The target was an S100-A6-like protein from gobies (Gobiidae), or possibly one domain of it. The site was largely helical, combining a hydrophobic patch rich in methionine with a charged loop and the end of the chain.

Target sequence: MSKEPECGEILMAALLINKGFCMAAKGGDTISKNEAVKLLRDQMGPETKKEDIEKVFATLDSDGSGTLDFQEFLALTGSLAMMFNQMMKQ

Starting antibody Fv: VH: EVHLVESGGGLVQPGRSLRLSCAASGFTFIIFAMHWVRQAPGKGLEWVSDISPDGLKTGYADSVKGRFTVSRDNAKNSLYLQMNSLRGEDTAIYYCAKVGFVLGNVNIAWMSVWGQGTTVTVSS VL: DIQMTQSPILLSASVGDRVTITCRASQSISNYLNWYQQRTNGSPRLLIYAASELKSGVPSRFSGSGSGTDFTLTINSLQPDDEADYYCQQQPGVRRATFGAGTRLEIK

Predicted complex (target, then binder):
């Protein structure tokens, strides 16, 4: 039986997103494409193609810098959440 | 390394119950749908059941509906199949399988990793 | 409900041959078609997904084609280790699946 999310769970998710960014950025203000690829492949497994991750990264890297700042990282996490929402509706 | 290990098979009499387990390791279990697939001796692969990543949606082949229940414990990285009212035609090797999918298009999916299977024999 | 019809049921060929196994869906399934190999006493393994995409680590002599209702698996330059049962599978997402009845490939 599932439970509705508690307010603590939503805030904890937000804190974990920030922690994930800080760890991937190694204390800096951006994460590189290679760091994002590594992060997602570590979470999703080796069957996730690097090329697919790079496509998602390219749509979020609006200035072509080859890096994501925190706002762009949030958009990445939003895209993943939408993907899981679509998956759960199946 | 991604790894799935089924257990809990054995010889049982018709009408009895058996619970299969599948232990998962090497991947983030909670984000993947999981499946049970069986293979009767000398026969082809037959899809049996699936379960969504959060465990809230389940599916069953018509041949097992009402008798089998799939569940998962995401804290233990484990998938289960409770098999009640077993029949001779349930005799098979039972595999668990992890779903893979295309990032950005979850409609393109496959069974990416399979266990070695556990054998269930239902004999009177 | 979608039925998957494989042919041939049994295929006998020699090392070095090109062989083709076909799979027909009872209605259009776009490219949501996968191919699996199962060697004797082995677990199934994925070869091809999305009709034509080769899974990483699968030899390039395997290829898939088709969309809609008619699909093929081709093995170029057959090797002894390719002796196995082959299954097509429709899986239109992460839930539910339908397998074909299988094709046994024997090496002469």

All structures and binding effects described here came from a predictive model, and none was measured in the laboratory. Numbering is sequential along each chain. Antibody residues are marked VH or VL, and unmarked residues belong to the target.

At the outset, the VH loops covered Met44, Met83, Phe84, Met87 and Met88, while both chains made polar contacts around them. Each mutant was built from, and compared with, the best design up to that point, called the working design.

## Mutant 1

Relative to the starting design, VH p.Phe32Val/p.Leu103Arg with VL p.Val94Ile greatly reduced predicted binding. No reliable complex emerged, so the new contacts were unknown. VH Phe32 had rested on Met44, and VL Val94 on Met87. In CDR-H3, VH Leu103 had lain against Ile53, Val56 and Met83, greasy surroundings that probably suited a charged arginine poorly, although no swap was tested alone.

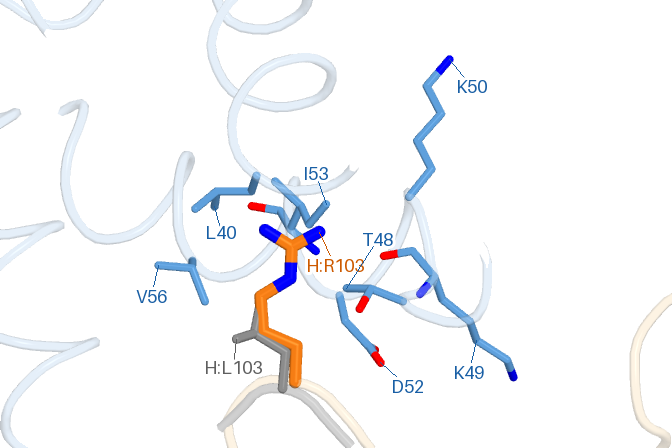
VH p.Leu103Arg, overlaid on the earlier pose near target Asp52, Ile53 and Val56, with the old side chain gray, the new one orange and target residues blue. These views use one predicted model apiece and draw its polar contacts as dashes; some don't hold up in repeat predictions, and the text doesn't count them.

## Mutant 2

VH p.Pro53Met/p.Lys57Gln with VL p.Lys55His was predicted to be the stronger binder and became the working design. In CDR-H2, VH Met53 kept the proline's contacts with Met87 and Met88 and also reached Phe84. VH Gln57 gave up the lysine's hydrogen bonds to the backbone of Met88 and Lys89, while VL position 55 made no lasting contact either way. The longer hydrophobic side chain at VH 53 was a plausible, though unisolated, source of the gain.

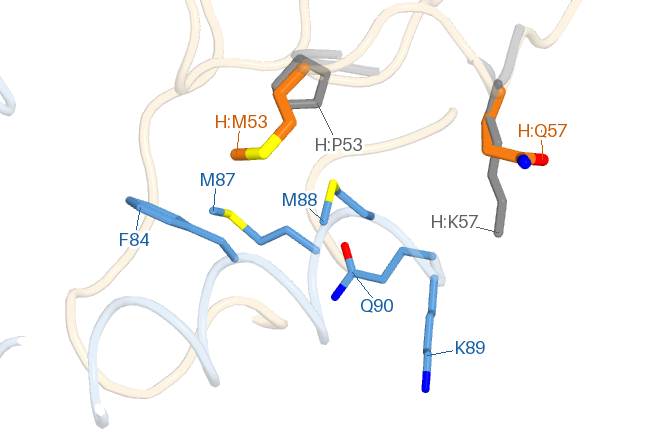
VH p.Pro53Met/p.Lys57Gln beside target Phe84, Met87, Met88 and Lys89.

## Mutant 3

Against the working design, VH p.Phe101Trp roughly tied on predicted affinity and was not retained. The larger CDR-H3 ring still covered Met44, Met83 and Met87 and added Phe84. The patch appeared to have room for tryptophan, but the extra contact brought no clear benefit.

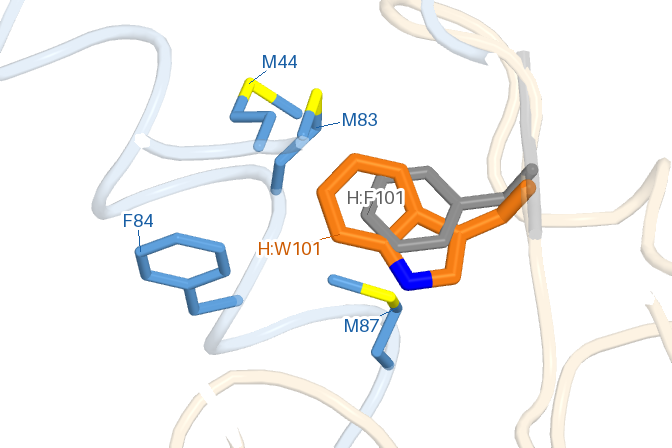
VH p.Phe101Trp among target Met44, Met83, Phe84 and Met87.

## Mutant 4

VH p.Lys98Arg/p.Gly100Tyr with VL p.Tyr49Trp reduced predicted binding and was set aside. VH Arg98 preserved the salt bridge to Glu47. Where glycine had only grazed Glu47, VH Tyr100 lay against it and Met44 and hydrogen-bonded to Thr48 and the Met44 backbone. However, VH Ser112 lost its hydrogen bond to Glu47, and the framework residue VL Trp49 merely leaned on Lys49, to which the tyrosine had bonded. The added bulk may have disturbed the polar fit around this loop.

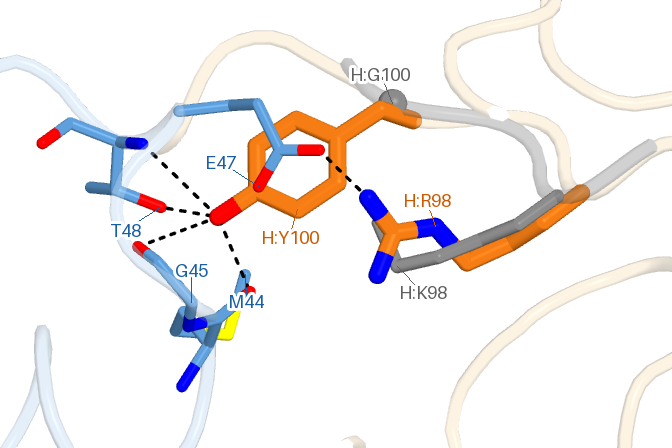
VH p.Lys98Arg/p.Gly100Tyr next to target Met44, Gly45, Glu47 and Thr48.

## Mutant 5

VH p.Phe27Tyr/p.Gln57Lys/p.Trp110Tyr was modelled as the stronger binder, and all three swaps were carried forward. The restored VH Lys57 again bonded to the backbone of Met88 and Lys89, as suited a long, flexible donor near the end of a helix. In CDR-H1, VH Tyr27 newly brushed the stretch from Asp42 to Gly45, whereas VH Tyr110 lacked the tryptophan's faint contact with Glu47. VH Thr28 also engaged Gln43 more fully, and VH Lys98 bonded to the Met44 backbone. The credit could not be divided among the swaps.

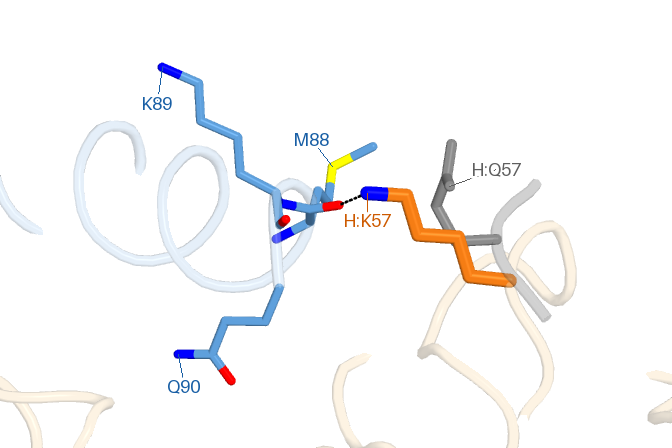
VH p.Gln57Lys beside target Met88, Lys89 and Gln90.

## Mutant 6

VH p.Ile31Tyr/p.Leu103Ser with VL p.Leu54Phe lost heavily on predicted affinity and yielded no trustworthy structure. VH Ile31 had sat on Phe84, VH Leu103 on Met44, Ile53 and Met83, and the VL Leu54 backbone had bonded to Lys49. As in mutant 1, a polar replacement for VH Leu103 accompanied the collapse, suggesting that this position needed a hydrophobic side chain.

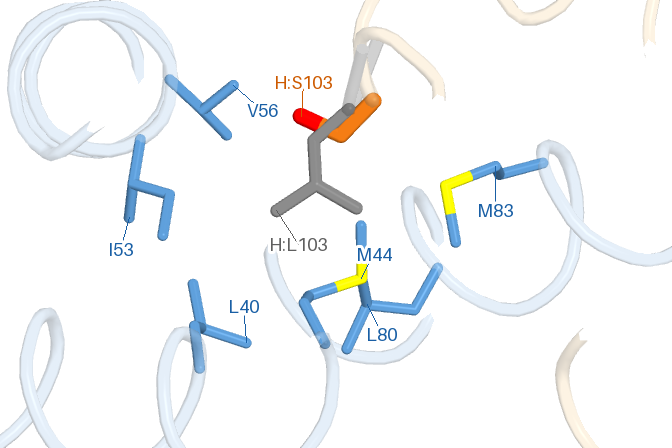
VH p.Leu103Ser with target Met44, Ile53, Val56, Leu80 and Met83.

## Mutant 7

VH p.Phe101Val with VL p.Tyr49Thr/p.Gly93Arg sharply reduced predicted binding, and the model could not place the antibody with confidence. VH Phe101 had spanned Met44, Met83 and Met87, and VL Tyr49 had bonded to Lys49 and Asp52. Their short replacements probably lacked the reach for either role. VL Gly93 had only skimmed Gln90, and the arginine's contribution was unknown.

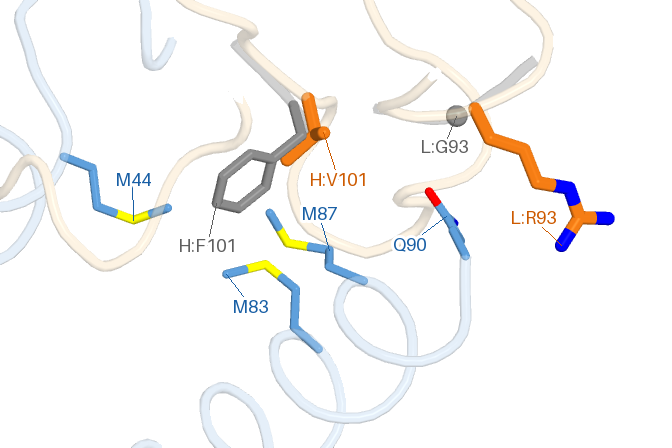
VH p.Phe101Val and VL p.Gly93Arg with target Met44, Met83, Met87 and Gln90.

## Mutant 8

VH p.Phe101Trp, made this time on the background of mutant 5, was predicted to be the stronger binder and became the working design. The indole added Leu80 and Phe84 to the phenylalanine's partners, and VH Leu103 moved off Met44 onto Val56 and Ser79. This lone swap accounted for the gain, probably by filling the patch more completely. Its value seemed to depend on context, since in mutant 3 it had neither reached Leu80 nor helped.

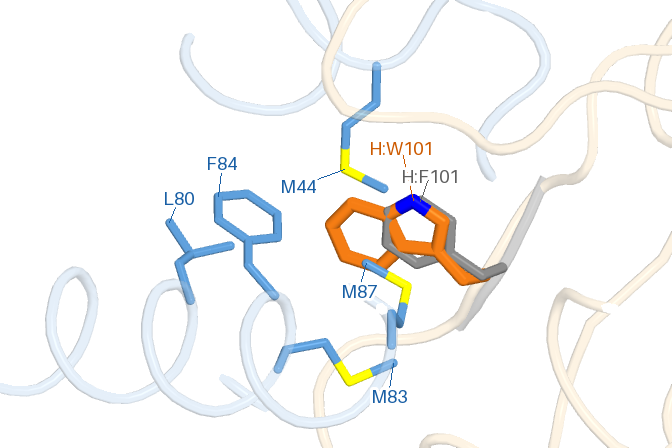
VH p.Phe101Trp among target Met44, Leu80, Met83, Phe84 and Met87.

## Mutant 9

VH p.Thr28Ser with VL p.Tyr49Asp/p.His55Tyr lost by a wide margin on predicted affinity. VH Ser28 held the Gln43 backbone but lost the threonine's packing and its bond to the side chain. VL Asp49 exchanged a hydrogen bond to Asp52 for a salt bridge with Lys49, and VL Tyr55 bonded to the backbone of Glu47, against which histidine had rested. The new polar links apparently did not offset the losses, which included VH Trp101 leaving Leu80 and Met83.

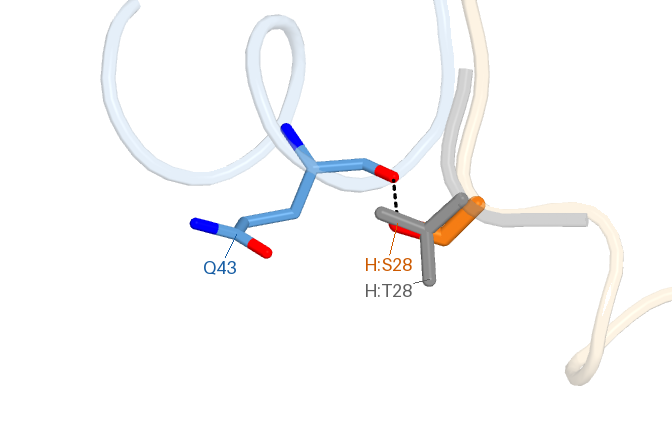
VH p.Thr28Ser beside target Gln43.

## Mutant 10

VH p.Gly104Arg with VL p.Ser56Pro/p.Val94Asp greatly reduced predicted binding. VH position 104 remained marginal, grazing Val56 instead of Met83, and VL Pro56 settled against Lys49. In CDR-L3, VL Asp94 still met Met87 but lost the backbone bond to Gln90, and VH Val106 and VL Arg95 also lost contacts with Gln90. A carboxylate against methionine and a looser hold on the chain end were both plausible costs.

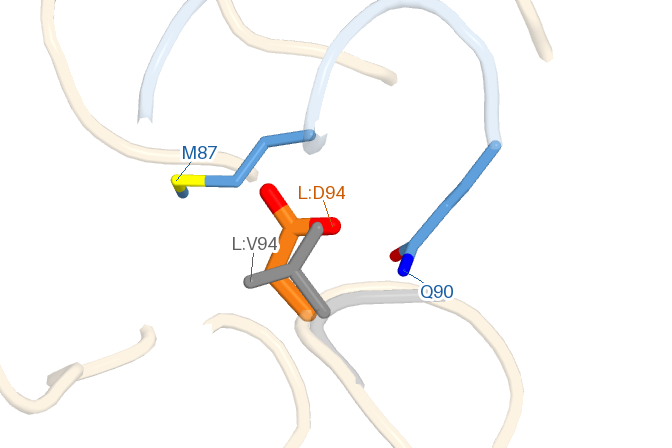
VL p.Val94Asp with target Met87 and Gln90.

## Mutant 11

VL p.Leu54Phe was predicted to be neither stronger nor weaker and was not adopted. This CDR-L2 residue bonded to Lys49 through its backbone before and after, which probably explained why the side chain mattered little. The result also pointed to the VH swaps as the likelier problem in mutant 6.

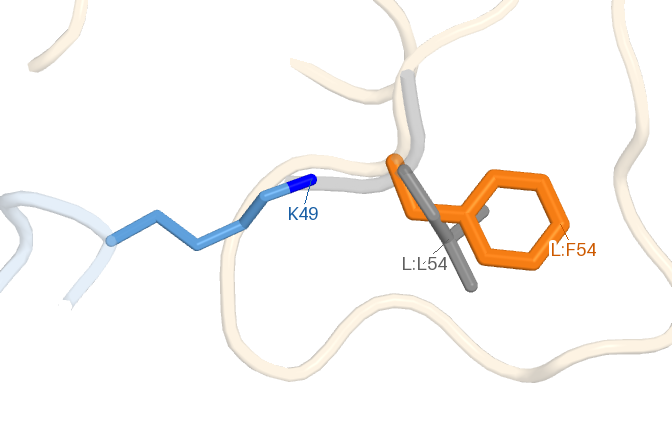
VL p.Leu54Phe beside target Lys49.

## Mutant 12

VH p.Phe32Tyr/p.Trp101Phe/p.Val106Ile lost on predicted affinity. VH Phe101 no longer reached Leu80 or Phe84, undoing the contacts it had gained in mutant 8. VH Tyr32 replaced packing on Met44 with a bond to its backbone, and VH Ile106 stayed on Met83, Gln86 and Met87 but lost the backbone bond to Gln90. The smaller ring probably contributed, as may a weakened hold of VH Thr28 on Gln43.

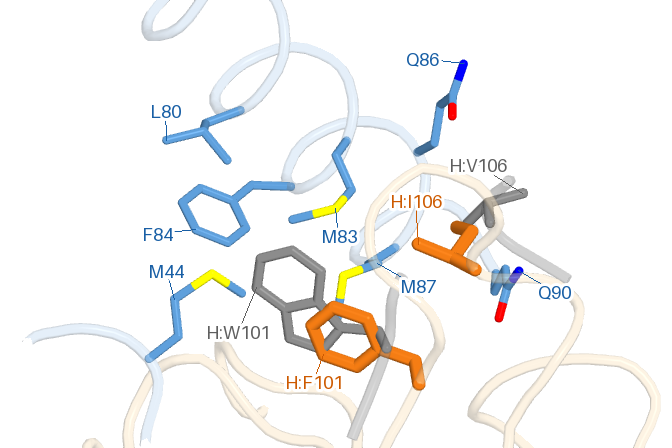
VH p.Trp101Phe/p.Val106Ile with target Met44, Leu80, Met83, Phe84, Gln86, Met87 and Gln90.

## Mutant 13

VH p.Tyr110Phe markedly reduced predicted binding. The tyrosine had scarcely touched Asp52 and the phenylalanine made no lasting contact, so direct contacts did not explain the size of the effect. Elsewhere, VH Trp101 left Leu80, VH Val102 left Asp52 and VH Leu103 left Ser79. A polar group on the ring, present in tyrosine and the original tryptophan, may have helped to shape CDR-H3.

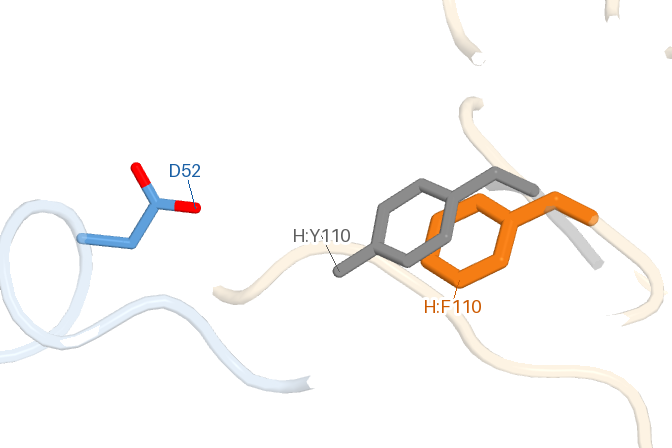
VH p.Tyr110Phe near target Asp52.

## Mutant 14

VH p.Asp54Ser/p.Asn107Met with VL p.Leu54Phe was modelled as a much weaker binder. VH position 54 lost a slight contact with Met88, VH position 107 still only brushed Gln90, and VL Phe54 kept its backbone bond to Lys49. Because the VL swap had been neutral alone, the VH swaps were the likelier cause. They may have acted indirectly, since CDR-H3 again lost contacts with Leu80, Asp52 and Ser79.

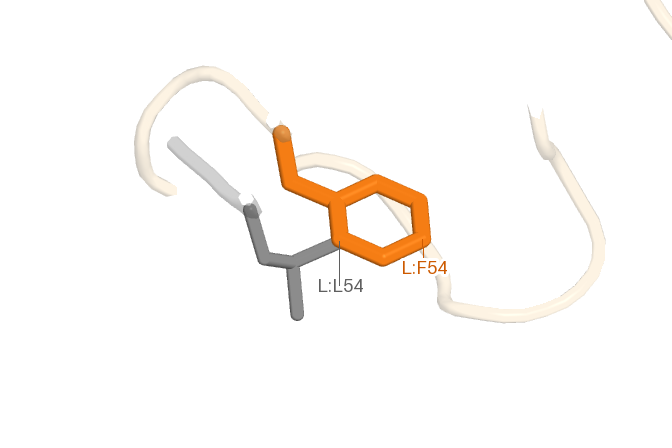
VL p.Leu54Phe, with no target residue close enough to be drawn.

## Mutant 15

VH p.Met53Gly/p.Val102Pro with VL p.His55Lys lost heavily on predicted affinity. The antibody shifted on the target, and VH Thr28 lost its bonds to Gln43. VH Gly53 made a backbone bond with Met88 but gave up the methionine's packing on Phe84, Met87 and Met88. VH Pro102 retained only a slight contact with Asp52, while VL Lys55 formed a salt bridge with Glu47. The new polar contacts seemed a poor exchange for hydrophobic coverage.

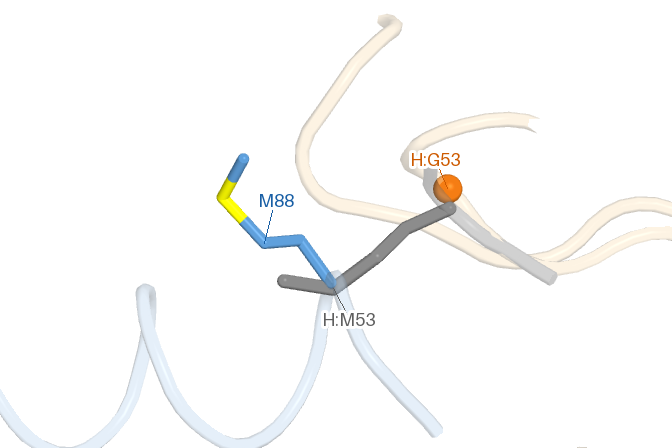
VH p.Met53Gly beside target Met88, with the old binder overlaid on the new pose.

## Design principles

Mutant 8 was the best design overall, with a confidently modelled interface and far better predicted binding than the start. It carried VH p.Phe27Tyr/p.Pro53Met/p.Phe101Trp/p.Trp110Tyr and VL p.Lys55His.

Final sequence: VH: EVHLVESGGGLVQPGRSLRLSCAASGYTFIIFAMHWVRQAPGKGLEWVSDISMDGLKTGYADSVKGRFTVSRDNAKNSLYLQMNSLRGEDTAIYYCAKVGWVLGNVNIAYMSVWGQGTTVTVSS VL: DIQMTQSPILLSASVGDRVTITCRASQSISNYLNWYQQRTNGSPRLLIYAASELHSGVPSRFSGSGSGTDFTLTINSLQPDDEADYYCQQQPGVRRATFGAGTRLEIK

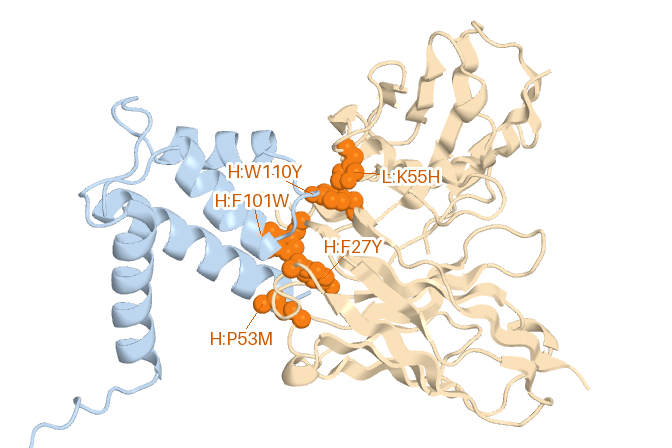
The final complex, with the target pale blue, the binder pale orange and side chains that differ from the start as orange spheres.

The predictions favored broad hydrophobic coverage of Met44, Leu80, Met83, Phe84, Met87 and Met88. Tryptophan at VH 101 lay at the centre, supported by methionine at VH 53, leucine at VH 103, phenylalanine at VH 32 and valines at VH 106 and VL 94. Around the rim, the favored design paired VH Thr28 with Gln43, VH Lys98 and Ser112 with Glu47, VH Lys57 with the backbone of Met88 and Lys89, VL Glu53 with Lys49, and VL Tyr49 with Asp52. Tyrosine was clearly preferred over phenylalanine at VH 110, despite little direct contact.

On evidence mostly from combined swaps, the predictions argued against small or polar side chains on the hydrophobic patch, against replacing VL Tyr49, and against trading established packing for a new salt bridge or hydrogen bond.